# Changes to a nanobody against Streptomyces deoxyxylulose-5-phosphate synthase

The target is deoxyxylulose-5-phosphate synthase from Streptomyces, possibly a single domain of it.

Target sequence: MPPVRFHDPGLICHDFAGSVLVRCPRCDRIAHHERRAPAGPRVICRSCGLCRSPDSRSWPGLWLETRTRHGELWAYNLAHLDLIRRFVAADLRERDPWYEDGRKMTAVGRLPAWIKSAKNRAEVLRAIDRMRASVIAG

Starting nanobody, numbered sequentially along the chain: QVQLQESGGGLVQPGGSLRLSCAASGTFSLPLDVGWYRQAPGKERELVASIEGGRTINYAESVEGRFTISRDNVKNTLYLQMNSLKPEDTAMYYCRDDFYDSWGQGTQVTVSS

A model of the two together, with the target as the first chain:
């Protein structure tokens, strides 16, 4: 089988911040933090009907998060999680010369070393797949 | 509407320390994606330190180990502790709420002998 290749698209974490999966502060089911909702930013839970302005003193937790023995693995949404999964799954992680100026600041370039390590690949992929399944089941 | 106001800048000798503060007024500043940026004369604005996902702290390579970002959710204030300052840290420092794309007006940090 040919090696799986990954080319860093140069996206930063902010590129995924438009819609964030969070834990509903009222019912603890999956909810959405929508940055550009018409009346301003909102936490919207379709399970319990919550629609509330977010408050920095009362943070909703991220839905896509898990603790491992190495640290935390998290993502803002499924697109962000899928980018991380593609990076972790790849046999070859290629960089083009244009990445040199900003590579450390990209969403995958900033990942902790333990996530990038090939020896942890299977463990990290299992964690990612569990997080993805939690959104589909919800 | 969120307004951000930085303070704590000034003139300091190399090796010195400063603590920058960013007070948010208005409705809120989400702790999910906030940070400090700086712009030196003739250079583009660059990220210095950020809190992402409400928990993950990132630093530019040039400041790692010397600068510490933190926040006080009760006071709705973001901090940047800057130790072991170098002349290359001279810049206008800006607080940003990345969630609302809101910027403060900046506070000048000058490191010179």

All structures and binding outcomes here are computed predictions, and none has been measured.

## S29G/F99W

The nanobody's S29, in CDR1, grazes target S56 and W59, while F99, in CDR3, lies against target H33 and R35. With glycine and tryptophan in their places, predicted affinity is essentially unchanged, and the starting design remains the current lead. The larger ring also reaches target A17, V20 and W59, but the pair of changes brings no net gain.

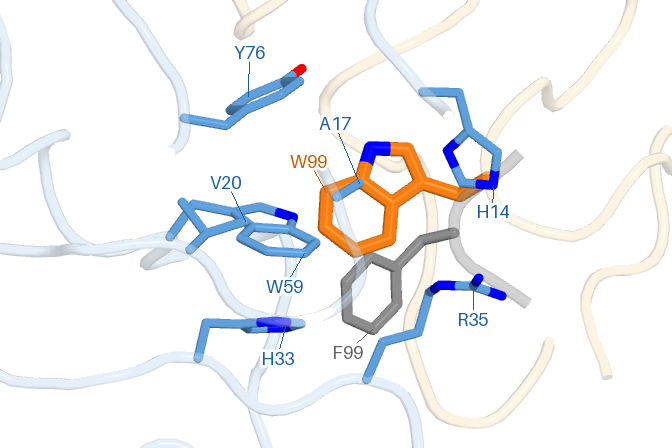
F99W near target A17, V20, H33, R35 and W59, with the old side chain gray, the new one orange and target residues blue. These views use one predicted model apiece and draw its polar contacts as dashes; the text goes by what most predictions agree on, which may be fewer bonds.

## N58Y

N58, in CDR2, rests against target R110. Replacing it with tyrosine strengthens the modelled interaction, and this mutant becomes the current lead. The ring contacts target M105 instead, and probably helps by offering more surface to that nonpolar side chain.

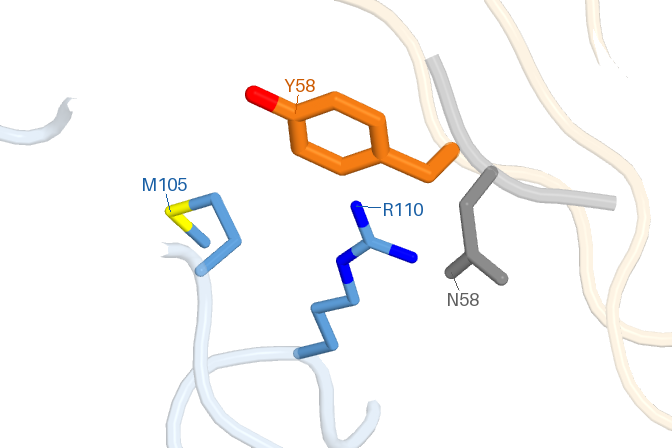
N58Y with target M105 and R110.

## D33Y/F99N/Y100F/D101G

In the current lead, CDR1's D33 hydrogen-bonds to target Y76. In CDR3, F99 and Y100 cover a patch around target H33, R35 and W59, with Y100 hydrogen-bonded to H33 and D101 to target H14. The mutant scores far below the lead and cannot be placed reliably on the target. Losing a ring and several polar groups together may be too costly, though no single change can be blamed.

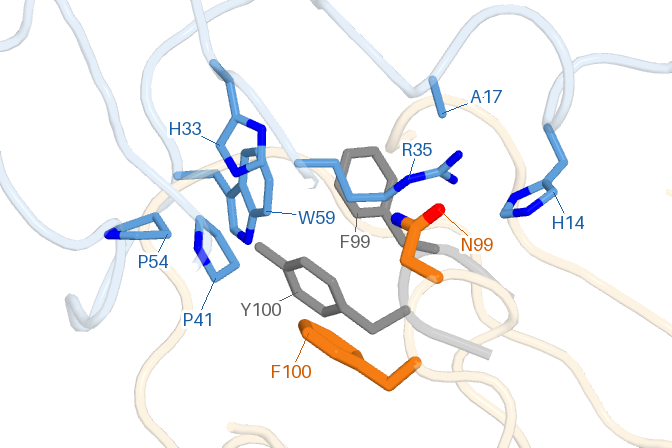
F99N/Y100F laid onto the earlier design's pose, near target H14, H33, R35 and W59.

## L32Y/E52D

L32, in CDR1, touches target W59. E52, in CDR2, lies against target C13 and W74 and forms a salt bridge with target R110. Predicted affinity decreases sharply, and the binding geometry becomes uncertain. The shorter acid may miss R110, or the tyrosine may not fit this arrangement of the loops, but the mutant cannot distinguish these possibilities.

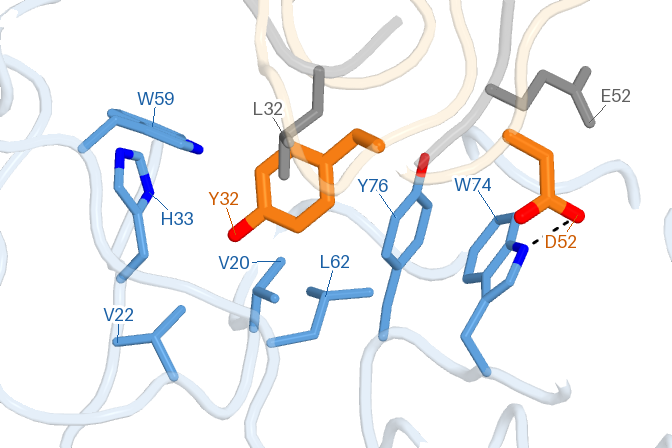
L32Y/E52D near target W59, L62, W74 and Y76.

## Y100D/D101N

Both changes fall in CDR3, where Y100 hydrogen-bonds to target H33 and touches target R35, P41 and W59, and D101 hydrogen-bonds to target H14. The result is a much poorer predicted binder with no dependable placement. Losing the ring is a plausible cause, although the neighboring charge goes at the same time.

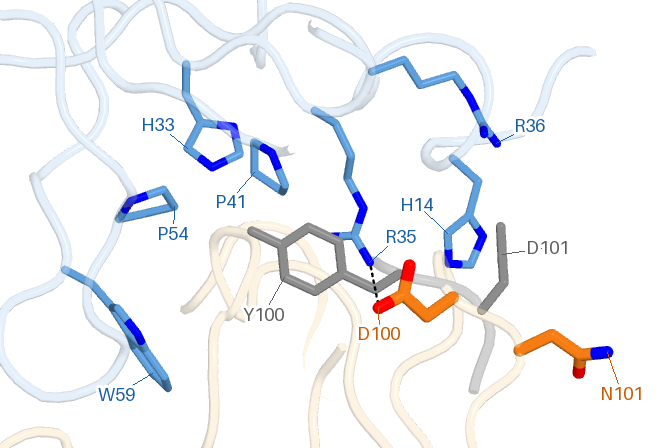
Y100D/D101N near target H14, H33, R35, P41 and W59.

## Y100D

Here aspartate alone replaces the CDR3 tyrosine that sits among target H33, R35, P41 and W59. The modelled interaction again gets far weaker, with no trustworthy pose, so Y100D is enough to cause a loss like the previous one. Despite the nearby arginine, this patch seems to need a broad ring more than a small acid.

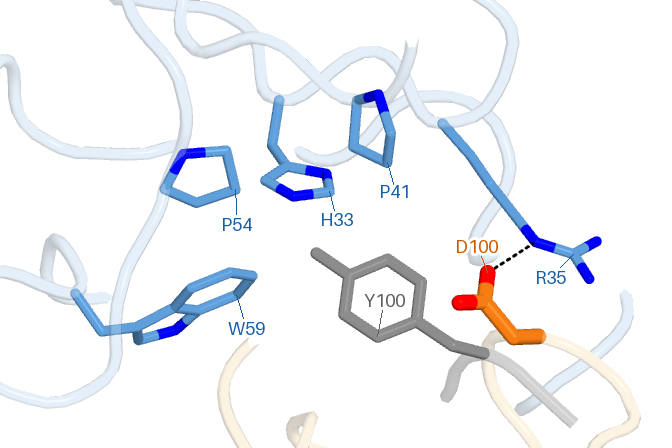
Y100D with target H33, R35, P41, P54 and W59.

## L30E

L30, in CDR1, only brushes target W59. With glutamate there, predicted affinity decreases steeply and the model settles on no convincing complex. So light a contact does not explain the loss. Leucine may help shape the loop, or a charge may be unwelcome at this spot.

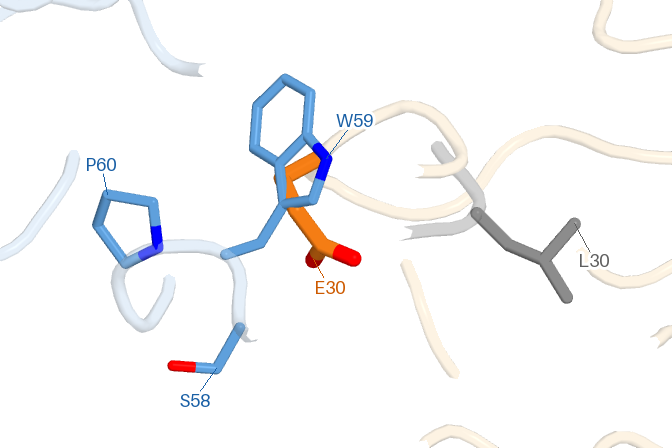
L30E laid onto the earlier design's pose, near target S58, W59 and P60.

## E52D/G53P

In CDR2, E52 pairs with target R110 and touches target C13 and W74, while the G53 backbone hydrogen-bonds to target Y76. The mutant scores above the current lead and replaces it, so both changes carry forward.

The pose shifts. D52 hydrogen-bonds to target W74, and both D52 and P53 sit against its ring. In CDR1, L30 and P31 settle onto target W59 as L32 leaves it. Proline may stiffen CDR2 in a shape that suits the shorter acid, which could explain why E52D fares differently here than with L32Y. Neither change is isolated, however.

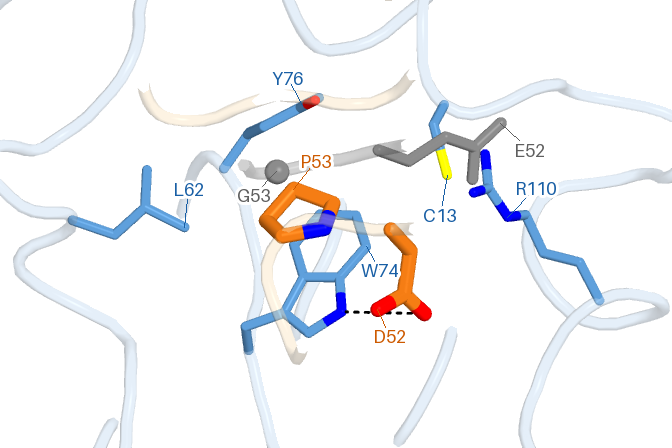
E52D/G53P near target L62, W74, Y76 and R110.

## D33I

In the new pose, CDR1's D33 forms a salt bridge with target R110. Isoleucine makes the nanobody a poorer predicted binder. It touches target C13, W74 and R110 but cannot balance the arginine's charge, and the nanobody's D98 also loses its salt bridge to R110. Nonpolar contact seems an inadequate substitute for these ion pairs.

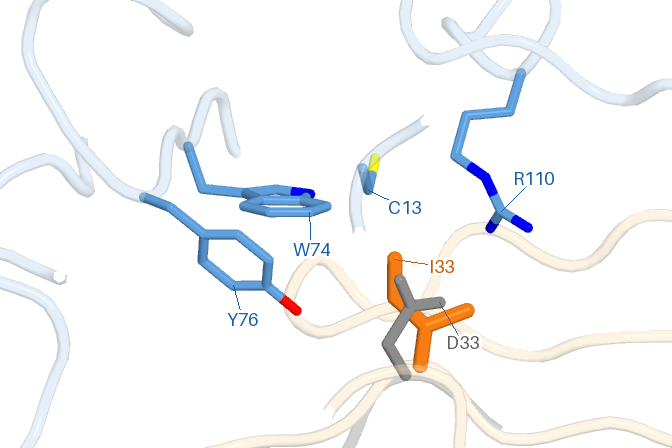
D33I with target C13, W74, Y76 and R110.

## Y100F

Y100 in CDR3 now makes only light contact with target H14, R35 and W59. Removing its hydroxyl decreases predicted affinity. Phenylalanine still skims H14 and R35, but the pose moves, and the nanobody loses P31's contact with target W59 and D98's salt bridge to target R110. The hydroxyl may help orient CDR3, although the local contacts do not show how.

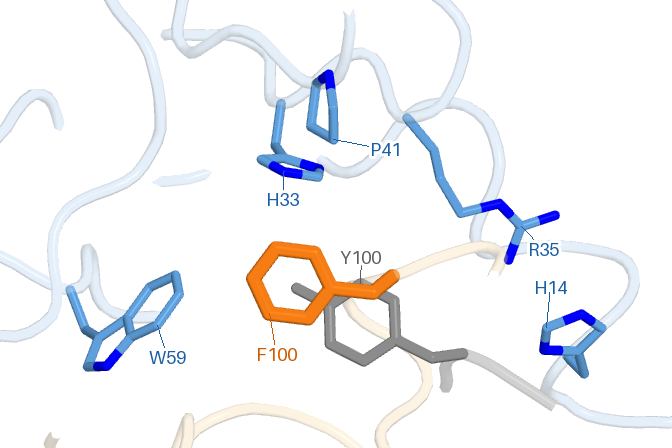
Y100F near target H14, H33, R35, P41 and W59.

## F28Y/D52E/P53G/Y58N

This mutant restores the original CDR2 and adds a hydroxyl to F28, which grazes target S56 from CDR1. Beforehand, D52 and P53 engage target W74, while Y58 has no persistent partner. The modelled interaction gets weaker.

The pose shifts as E52 recovers its salt bridge to target R110 and G53 its hydrogen bond to target Y76. D33 loses R110, and Y28 finds no stable contact. The loss is consistent with undoing the earlier CDR2 gains, though F28Y may contribute.

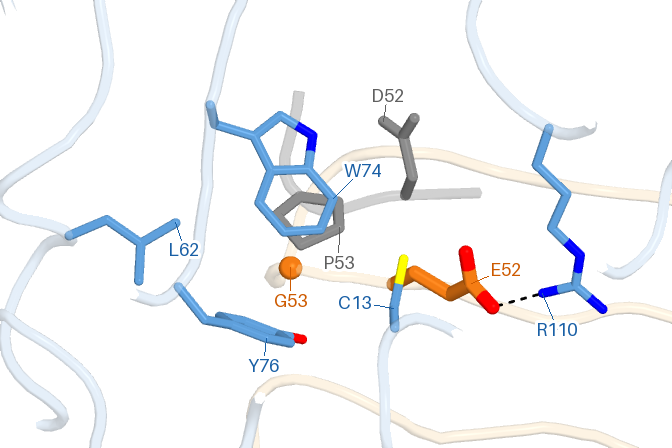
D52E/P53G near target L62, W74, Y76 and R110.

## P31E

P31, in CDR1, lies against target W59 and L62. Predicted affinity increases with glutamate, making this mutant the current lead. E31 itself has no lasting contact with the target. Instead, the nanobody's S29 and L32 meet W59 as L30 leaves it, and P53 reaches L62. The benefit is probably indirect, with the removal of proline letting CDR1 resettle around the tryptophan.

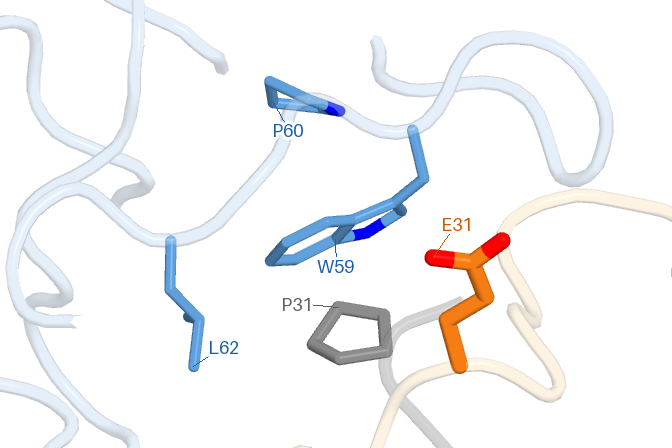
P31E with target W59, P60 and L62.

## D52Q

D52, in CDR2, sits against target W74 and hydrogen-bonds to it. The glutamine mutant scores far below the current lead. Q52 only skims W74 and target R110, and the pose shifts, separating the nanobody's R55 from target E72 and Y100 from target H33. A longer, neutral side chain apparently cannot hold CDR2 in the same place.

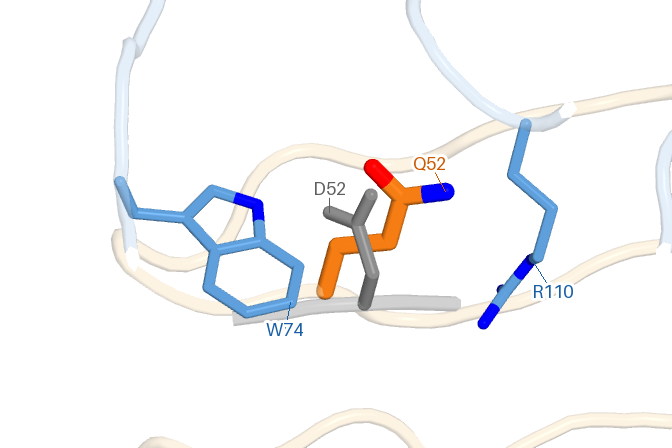
D52Q with target W74 and R110.

## D52G

Glycine removes the CDR2 side chain that hydrogen-bonds to target W74 altogether. Predicted affinity decreases greatly. Little contact remains between this position and W74, the pose moves, and the same R55 and Y100 interactions disappear. Since glycine cannot be too bulky, the two mutants together suggest that the acid itself anchors this pose.

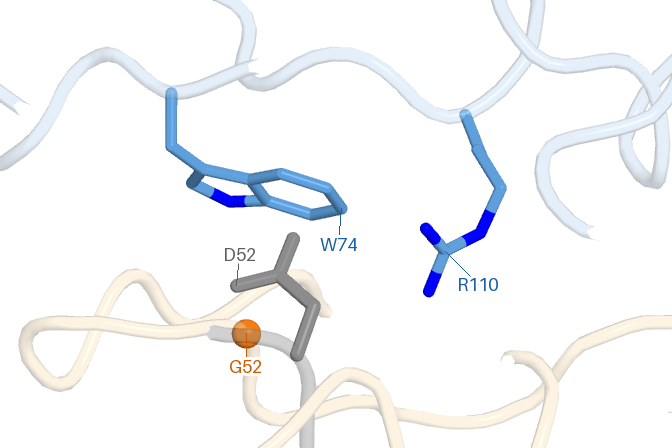
D52G with target W74 and R110.

## F28S/L32Y/V34A/I57T

In CDR1, F28 brushes target S56 and L32 touches target W59. Neither V34 in CDR1 nor I57 in CDR2 has a regular target partner. The mutant is a better predicted binder and becomes the current lead, with all four changes retained.

Y32 spreads across target W59, L62 and Y76 and hydrogen-bonds to the backbone of target P60. S28 makes only glancing contact, and A34 and T57 have no stable partner. Elsewhere, E31 reaches W59 and Y58 hydrogen-bonds to target R110. Y32 is the most visible candidate for the gain, but its effect is not isolated. Its presence in the much weaker predicted binder L32Y/E52D suggests that the surrounding residues matter.

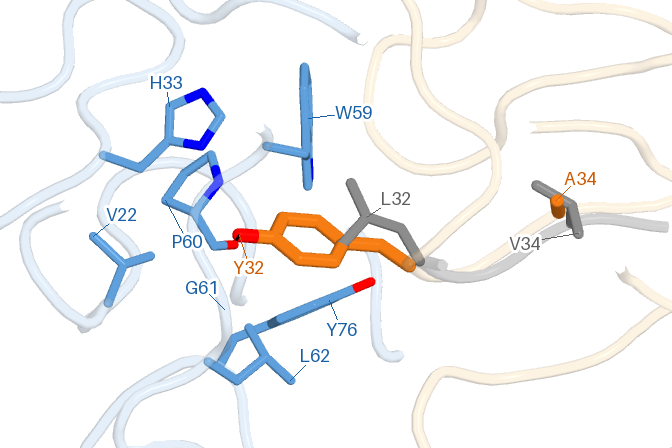
L32Y/V34A near target W59, P60, L62 and Y76.

## D101N

D101, in CDR3, now makes only slight contact with target H14. Swapping the acid for an amide leaves the modelled interaction about as strong, and the current lead keeps D101. Asparagine rests against H14, so the charge appears dispensable in this design.

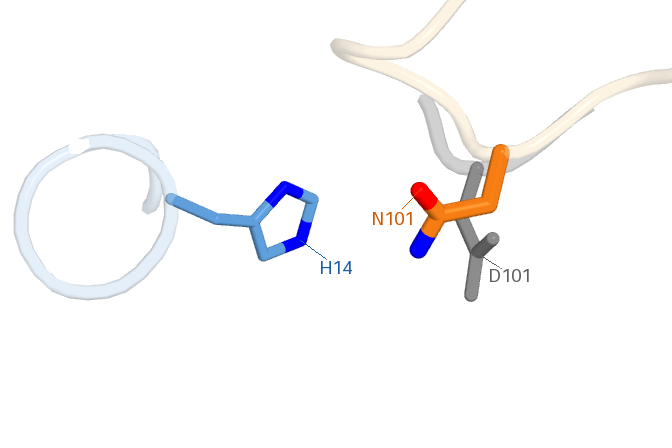
D101N with target H14.

## D33H/Y58L

Both old residues hold target R110: CDR1's D33 through a salt bridge, and CDR2's Y58 through ring contact and hydrogen bonds to the side chain and backbone. This mutant scores far below the current lead.

The new histidine touches target W74 and hydrogen-bonds to R110, while the leucine contacts target M105 and R110. The nanobody's G26 also loses its hydrogen bonds to target S56. Giving up both the acid and the tyrosine hydroxyl around R110 probably accounts for the loss, though their shares are unknown.

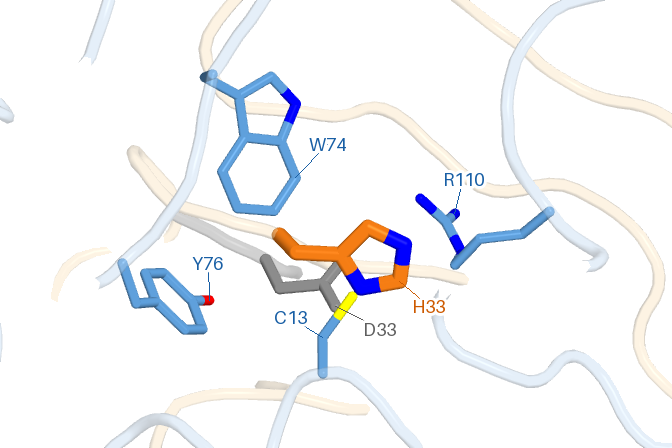
D33H with target C13, W74, Y76 and R110.

## The final design

The best design overall carries F28S/P31E/L32Y/V34A/E52D/G53P/I57T/N58Y. It is a far better predicted binder than the starting nanobody, and its interface is modelled with confidence.

Final sequence: QVQLQESGGGLVQPGGSLRLSCAASGTSSLEYDAGWYRQAPGKERELVASIDPGRTTYYAESVEGRFTISRDNVKNTLYLQMNSLKPEDTAMYYCRDDFYDSWGQGTQVTVSS

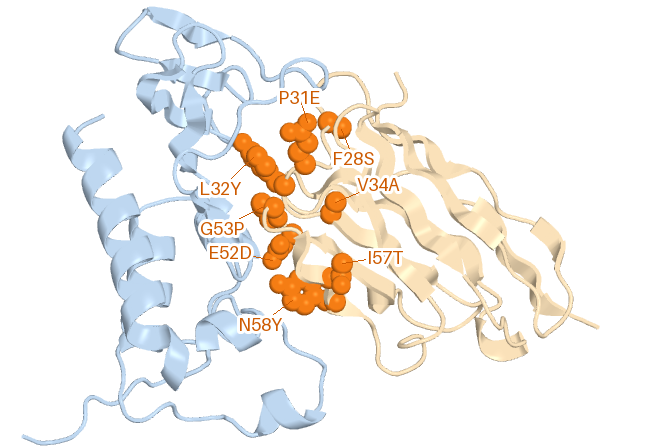
The whole final complex, with the target pale blue, the nanobody pale orange and side chains that differ from the start as orange spheres.

## What the predictions favor

At target W74, the predictions favor a short acid at nanobody position 52 beside a proline at 53. Around target R110, they favor an acid at 33 and a tyrosine at 58, which supply charge pairing, ring contact and hydrogen bonds.

Target W59, L62 and Y76 accommodate a tyrosine at nanobody position 32, at least with the final CDR1 and CDR2. Glutamate is preferred to proline at 31, probably through its effect on the loop. The nanobody's G26 adds backbone hydrogen bonds to target S56.

CDR3 supplies aromatic rings. F99 covers target A17, V20, H33, R35 and Y76, while Y100 hydrogen-bonds to target H33 and contacts R35, P41, P54 and W59. Tryptophan at 99, tried with S29G, and asparagine at 101 are tolerated without a predicted gain.

The predictions argue against glutamine or glycine at 52, trading the acid at 33 for nonpolar bulk, and glutamate at 30. At 100, losing the hydroxyl lowers predicted affinity, and replacing the ring with aspartate lowers it much further. Because the pose shifts as the loops change, these preferences are best read in the context of the neighboring residues.